Q: How can a small helical protein cover a surface that mixes greasy side chains, charges and exposed backbone? That is the problem at this site on an RGS domain-containing protein from Hexacorallia.

The target sequence: METAKDNKYNPKPSREEVQEWGISFEKLLTSKTGVKIFHDFLKSQYSEENLLFWLAVEKLKKETDQATFKELAQSIYRDYLSAESPKEVSIDHKTRQHIEEVLEEPDQTVYDNAQRHVYYVMYQDCYPRFIVSNVFKALLISND

The starting minibinder, 63 residues long: MKKLSYEELYDIFASIFENLLELRSEHRKRDDYDEDFQEFLQEILKIFRKAFLEFLKFVAKEN

In silico complex, binder last:
């Protein structure tokens, strides 16, 4: 059998993409490769819950079936906002109470304030820690 | 005088930025928490974030 050429169709992110991730948190979060790498970094830091919550809310907002939307919204609460959750995200008491009050009939905006807060928390801490990490350095400076 | 490599410059910027992040985090937990000092740390972090972003653009342009 002819040996296939070395297949490089599993692309690494380009240096330009990595640079854009360091400049824009939005570009990091909208890149499938970027989110995977960022998530792995956060797992190694035992701090993945904010990212997982943020992503779950993004998925919720794309759901068009009303029954599925409600189930997913209640699942997000159980997984990330319940005091019993091992992946509880930190939000203020008033935001938590409001979500609890509307969770039986949630609308598209049920998690907007919590999601915005979690985004800001990551932007101020987890994201800078990522861009100063050896993982990010290797992607940007070291050749592969 | 020896020029610093981009890797050495990255390490210097990253170290400063990481230490400032840690200082802000630790100050937030103190019994003698000072809101003015916390705002000062936040402003310093904004300056270093902007400087670090300019460095990243410079490195990408040169490579």
């Amino acid at each position: 059998m002819e040996t296939a050429k070395d297949n490089k169709y599993n692309p690494k992110p380009s240096r330009e993409e990595v640079q854009e991730w360091g400049i824009s948190f939005e570009k990091l979060l909208t890149s499938k490769t970027g989110v995977k790498i960022f998530h792995d970094f956060l797992k190694s830091q035992y701090s993945e819950e904010n990212l997982l919550f943020w992503l779950a809310v993004e998925k919720l907002k794309k759901e068009t079936d009303q029954a599925t939307f409600k189930e997913l919204a209640q699942s997000i609460y159980r997984d990330y906002l319940s005091a019993e959750s091992p992946k509880e995200v930190s939000i203020d008491h008033k935001t938590r109470q409001h979500i609890e009050e509307v969770l039986e009939e949630p609308d598209q905006t049920v998690y907007d304030n919590a999601q915005r807060h979690v985004y800001y928390v990551m932007y101020q801490d987890c994201y800078p820690r990522f861009i100063v990490s050896n993982v990010f350095k290797a992607l940007l400076i070291s050749n592969d | 005088m020896k020029k610093l490599s981009y890797e050495e410059l990255y390490d210097i910027f990253a170290s400063i930025f990481e230490n400032l992040l840690e200082l802000r985090s630790e100050h937030r937990k103190r019994d003698d928490y000072d809101e003015d000092f916390q705002e000062f740390l936040q402003e310093i972090l904004k300056i270093f974030r902007k400087a670090f972003l300019e460095f990243l653009k410079f490195v990408a342009k040169e490579n």

A: It lays two helices across a mostly helical patch of the target. Every structure and binding outcome here is a prediction, with no experiment behind it. Each trial swaps binder residues in the best design so far and is compared with that design.

Q: The first trial is L21R/A60S. L21 rests on the target's P128 and R129, and A60 on its Q19. What's the predicted effect on binding?

A: Negative, and strongly so. No reliable bound arrangement emerges. An arginine beside the target's R129 may be repelled, but the serine could also contribute. The starting design stays.

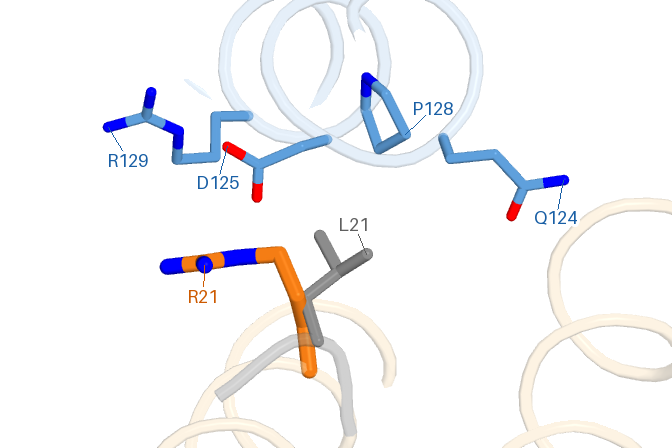
L21R near the target's Q124, D125, P128 and R129, with the old side chain gray, the new one orange and target residues blue. Throughout, dashed lines are the polar contacts of just the one model drawn; the text follows the consensus of the predictions, so the two can differ.

Q: Next is A14Y/A60Q. These alanines touch the target's V132 and Q19, respectively. Is predicted binding increased, decreased or unchanged?

A: Greatly decreased, and the binder's placement is uncertain. Both swaps add bulk where a methyl group already reaches the target, so either might prop the surfaces apart.

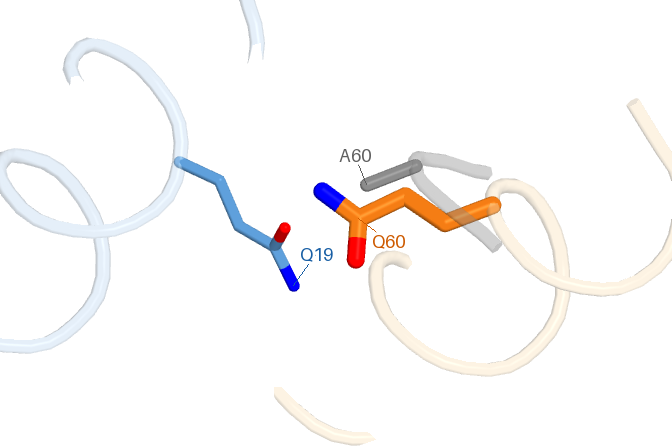
A60Q beside the target's Q19, with the variant laid onto the earlier design's pose.

Q: In R49A/N63D, R49 lies against the target's Y123 and hydrogen-bonds to its backbone, while N63 touches the target's R15 and bonds to it through its own backbone. Is this variant predicted to bind more strongly?

A: No, more weakly. D63 forms a salt bridge with the target's R15, but A49 makes no lasting contact, and neighboring interactions rearrange. The new charge pair, at the chain's end, may not repay what is lost.

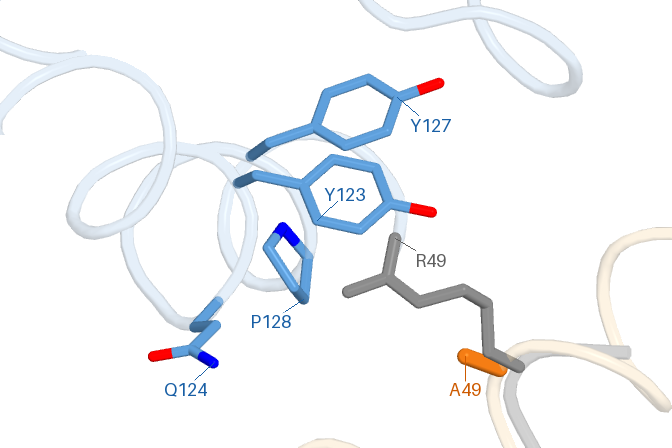
R49A near the target's Y123, Q124, Y127 and P128.

Q: Suppose F52Y/E62N is present. F52 sits against the target's I131 and V132, and E62 has no regular partner there. Is the binder predicted to be poorer?

A: No, better, and both swaps carry forward. Y52 keeps the packing and adds a hydrogen bond to the target's I131 backbone, while N62 stays clear. The binder's E18 also gains the target's V132, and R24 pairs with its D125, though some contact with its Q124 goes. The hydroxyl is a plausible cause, but neither swap is tested alone.

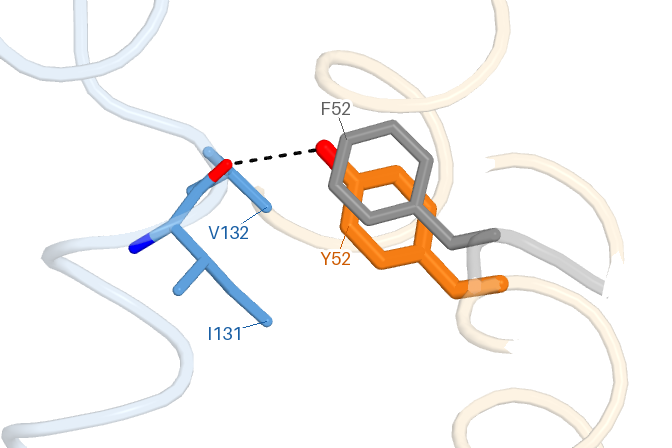
F52Y beside the target's I131 and V132.

Q: Now F17N/N63Q. F17 covers the target's P128 and V132, and N63 hydrogen-bonds to its R15. What's the expected effect?

A: Negative. N17 bonds to the target's P128 backbone and still touches V132, while Q63 only grazes its I141. The binder shifts, and Y10 loses some contacts. A small amide may be a poor substitute for a ring on this nonpolar patch, though the lost R15 bond could also matter.

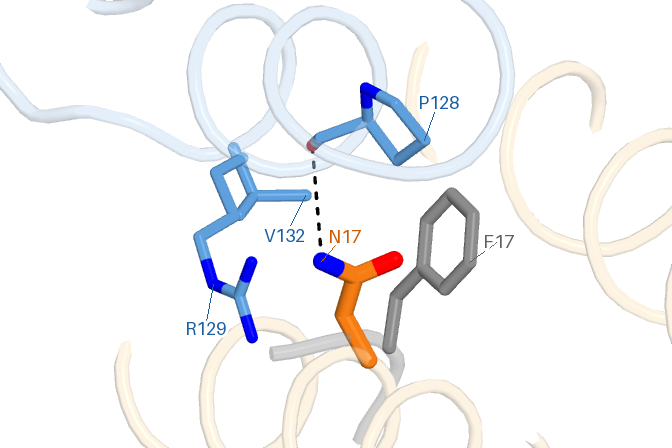
F17N near the target's P128, R129 and V132.

Q: In E7Q/A60Y, E7 forms a salt bridge with the target's K137, and A60 touches its Q19. Does predicted binding rise, fall or hold?

A: It falls sharply, with no dependable model of the complex. Glutamine removes a charge and tyrosine may crowd the target; either could be responsible.

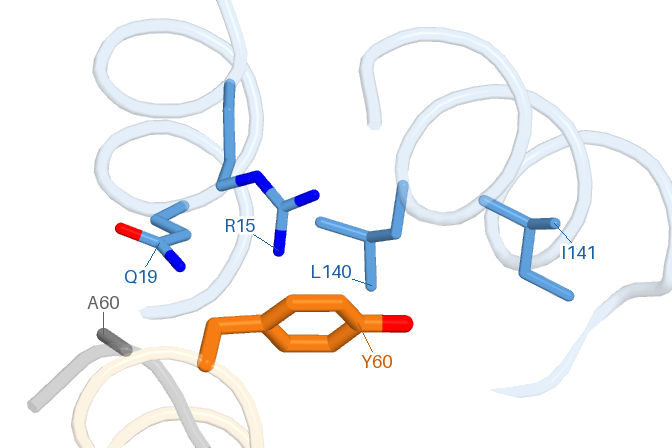
A60Y near the target's R15, Q19, L140 and I141.

Q: H27I changes a residue with no steady contact on the target. Is it a stronger binder in the model?

A: No, far weaker, and no clear binding position emerges. The contacts don't explain this. An effect on the binder's own fold is possible, but only a guess.

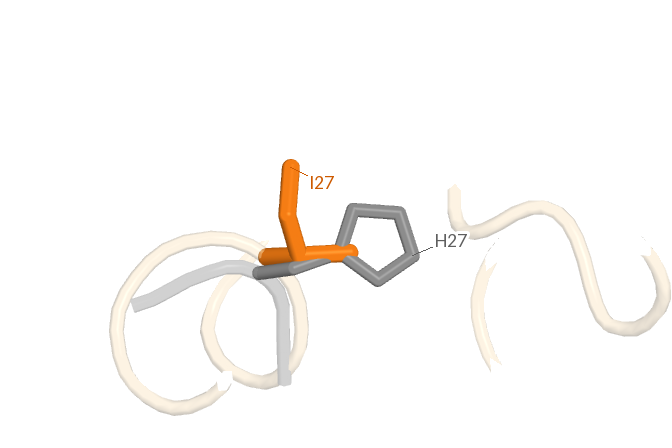
H27I laid onto the earlier design's pose, with no target residue close enough to draw.

Q: Take Y10F/R49K. Y10 hydrogen-bonds to the backbone of the target's I131 and S133 and nestles among its V132, K137, L140 and I141. R49 holds the target's Y123. Would predicted binding be poorer?

A: Yes, much poorer. F10 packs against the target's V132, F136, K137 and I141 without those hydrogen bonds. K49 bonds to its Y123 but loses the backbone bond and packing there. With two sites altered, the cost can't be assigned to one.

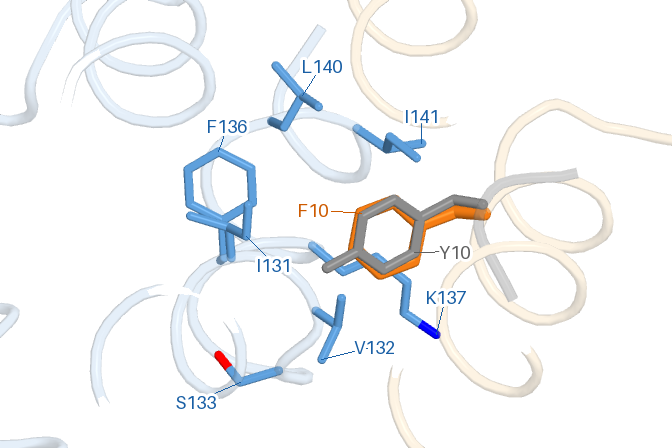
Y10F among the target's I131, V132, S133, F136, K137, L140 and I141.

Q: Y10R alone replaces that same tyrosine, lying between the target's V132 and I141. What's the computed effect?

A: Negative, by a wide margin. The binder finds no convincing placement. Arginine probably suits this spot badly because it brings positive charge among greasy side chains and next to the target's K137.

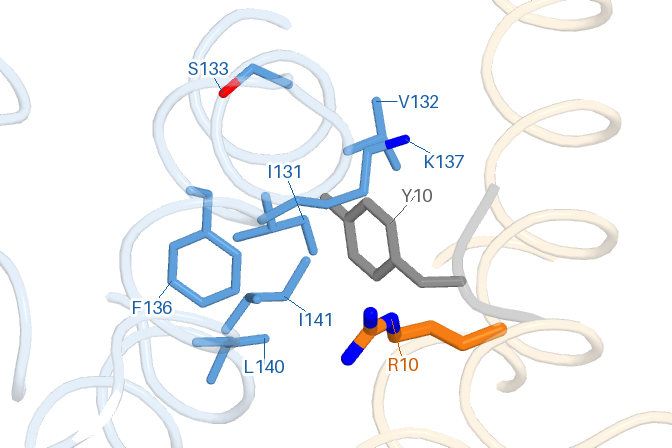
Y10R among the target's I131, V132, S133, F136, K137, L140 and I141.

Q: Y10F/E22Y changes that tyrosine along with E22, which forms a salt bridge to the target's R129. How would you classify predicted binding?

A: Greatly decreased. F10 now touches only the target's V132 and K137, and Y22 finds no stable partner. Losing the salt bridge may loosen the first helix, but the two swaps aren't separated.

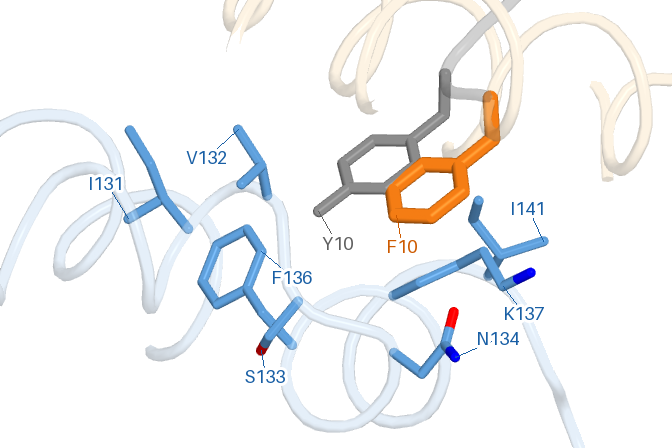
Y10F near the target's I131, V132, S133, N134, F136, K137 and I141.

Q: F17Y alters the ring lying on the target's P128 and V132. Is it predicted to be stronger than the best design so far?

A: Yes, stronger, and it carries forward. Y17 touches the same residues, so its contacts don't explain the gain. Perhaps the ring preserves the packing while the hydroxyl suits a partly exposed edge.

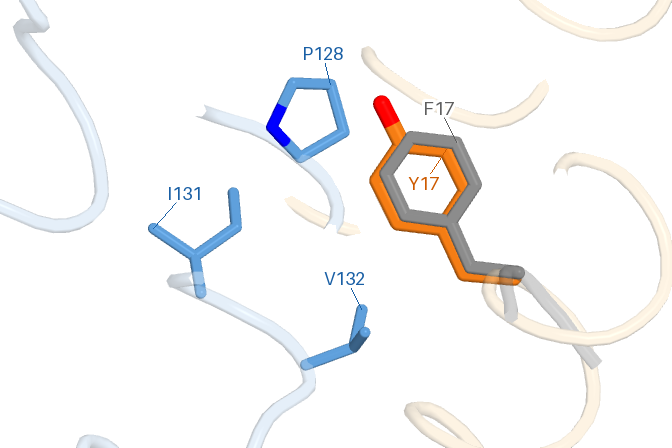
F17Y beside the target's P128, I131 and V132.

Q: Suppose we have Y17H/A60H. Y17 covers the target's P128 and V132, and A60 meets its Q19. Is a poorer binder expected?

A: Yes, a far poorer one, without a trustworthy bound structure. Histidine offers less nonpolar surface than tyrosine and takes more room than alanine, so both positions may suffer.

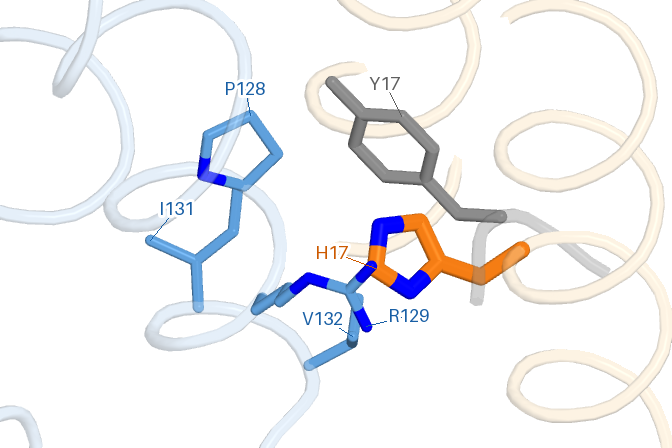
Y17H near the target's P128, R129, I131 and V132.

Q: In E7D/R24Q, E7 packs and pairs with the target's K137. R24 bonds to the target's Q124 backbone and forms a salt bridge with its D125. What's the predicted effect?

A: Strongly negative. D7 keeps its salt bridge but not the packing, and Q24 keeps the backbone bond but not the charge pair. The binder's E22 also loses the target's R129, while Y10 and E18 lose its V132. Shorter side chains may hold the first helix less securely.

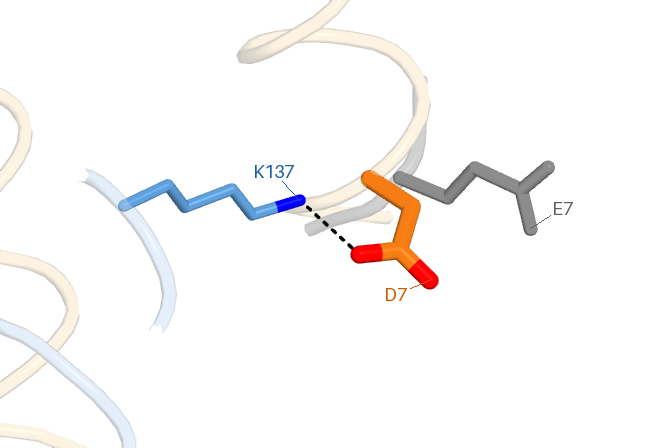
E7D beside the target's K137, with the old binder laid onto the new pose.

Q: With L21A/A60M, L21 starts against the target's P128 and R129, and A60 against its Q19. Is modelled binding increased, decreased or unchanged?

A: Decreased, heavily, and the docking is unresolved. Alanine may leave a gap while methionine overfills its spot, though neither effect is isolated.

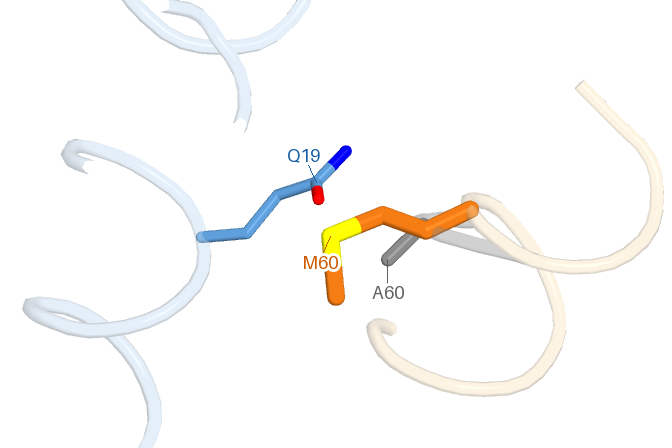
A60M beside the target's Q19, with the variant laid onto the earlier design's pose.

Q: R24K alone replaces the arginine that engages the target's Q124 backbone and D125. Is predicted binding stronger?

A: No, much weaker. K24 merely brushes the target's Q124, and both interactions go. Charge alone evidently isn't enough; arginine's longer reach and branched hydrogen-bonding tip probably let it serve both partners.

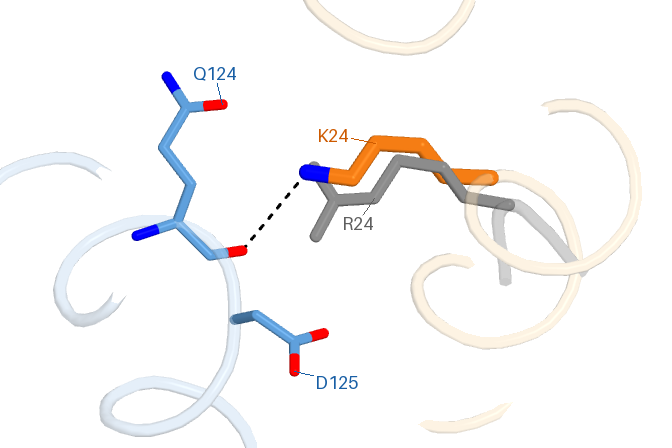
R24K beside the target's Q124 and D125.

Q: Consider L21W/R49K. L21 packs against the target's P128 and R129, and R49 both packs against and hydrogen-bonds to its Y123. Does the prediction give a poorer binder?

A: Yes, considerably poorer, with no settled binding mode. Tryptophan may be too large, but R49K also appears in an earlier steep decline and could contribute.

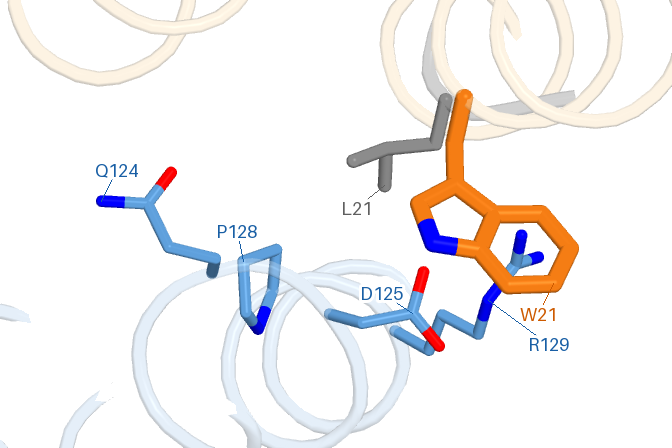
L21W near the target's Q124, D125, P128 and R129, with the variant laid onto the earlier design's pose.

Q: R24K/A60K changes the arginine at the target's Q124 and D125 and the alanine at its Q19. What's the expected effect on binding?

A: Very negative, and no credible complex emerges. R24K already causes a large predicted loss alone, so this says little about K60.

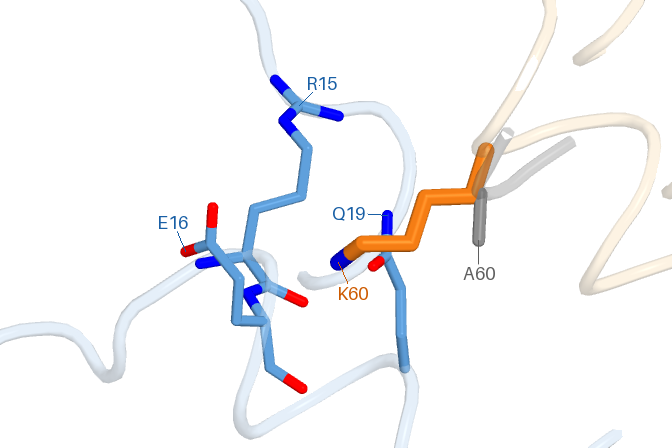
A60K near the target's R15, E16 and Q19, with the variant laid onto the earlier design's pose.

Q: Now Y10F/V59L. Y10 bonds to the target's backbone at I131, V132 and S133 and packs against its V132, K137, L140 and I141. V59 skims its L140. How is predicted binding classified?

A: Increased, and both swaps carry forward. F10 gives up the hydrogen bonds but keeps the packing and adds the target's F136. L59 still only skims its L140, and the binder's N63 settles against its R15.

The earlier Y10F trials have different partner swaps and lack Y17, so the hydroxyl seems dispensable in the right setting. Leucine favors helices more than valine does, which might help, but neither swap earns the credit alone.

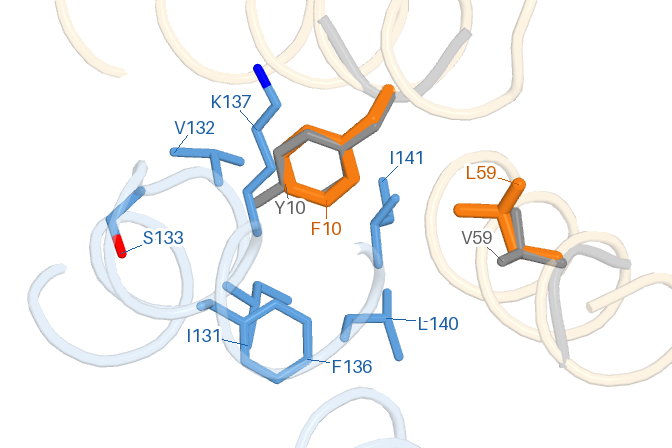
Y10F/V59L near the target's I131, V132, S133, F136, K137, L140 and I141.

Q: In L21H/L41I, L21 lies on the target's P128 and R129, while L41 has no consistent target contact. Is this predicted to bind more strongly?

A: No, far more weakly, and its position is undetermined. Histidine may spoil a nonpolar contact, or isoleucine may disturb the binder's second helix.

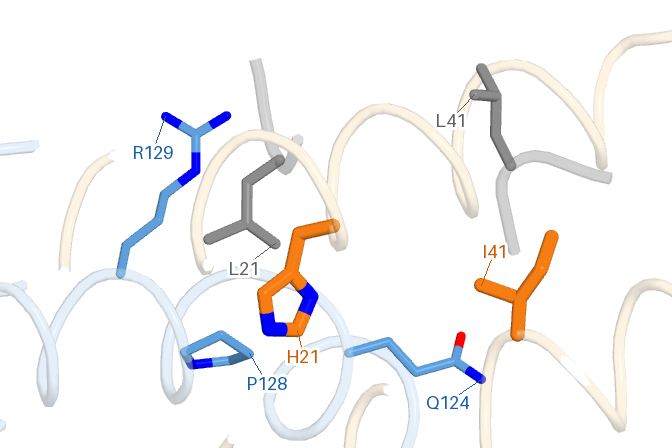
L21H/L41I, shown with the target's Q124, P128 and R129.

Q: Which design comes out best overall?

A: The one carrying Y10F/F17Y/F52Y/V59L/E62N. It is predicted to bind far better than the start, with a confidently modelled interface.

Its sequence: MKKLSYEELFDIFASIYENLLELRSEHRKRDDYDEDFQEFLQEILKIFRKAYLEFLKFLAKNN

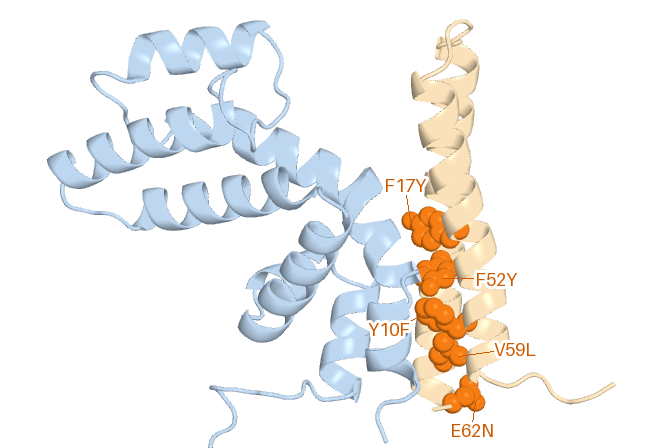
The whole final complex, with the target pale blue, the binder pale orange and side chains that differ from the start as orange spheres.

Q: What does this target want from a binder?

A: The predictions favor aromatic rings around the target's V132. Binder position 10 takes phenylalanine or tyrosine, depending on context. Position 17 prefers tyrosine over phenylalanine, and Y52 can both pack and bond to the target's I131 backbone. The binder's L21 covers the target's P128 and R129, while L53, L56 and K57, all untested, cover its G22, I23 and F136.

Around that core, they favor matched charges: binder E7 and D11 at the target's K137, E22 at its R129, and especially arginine at position 24 for its Q124 and D125. The binder's R49 is also worth keeping against the target's Y123.

They argue against Y10R, R24K and H27I, each costly alone. Keeping leucine at 21 and alanine at 14 and 60 also looks prudent: every variant changing them is predicted to bind far worse, although each includes a second swap.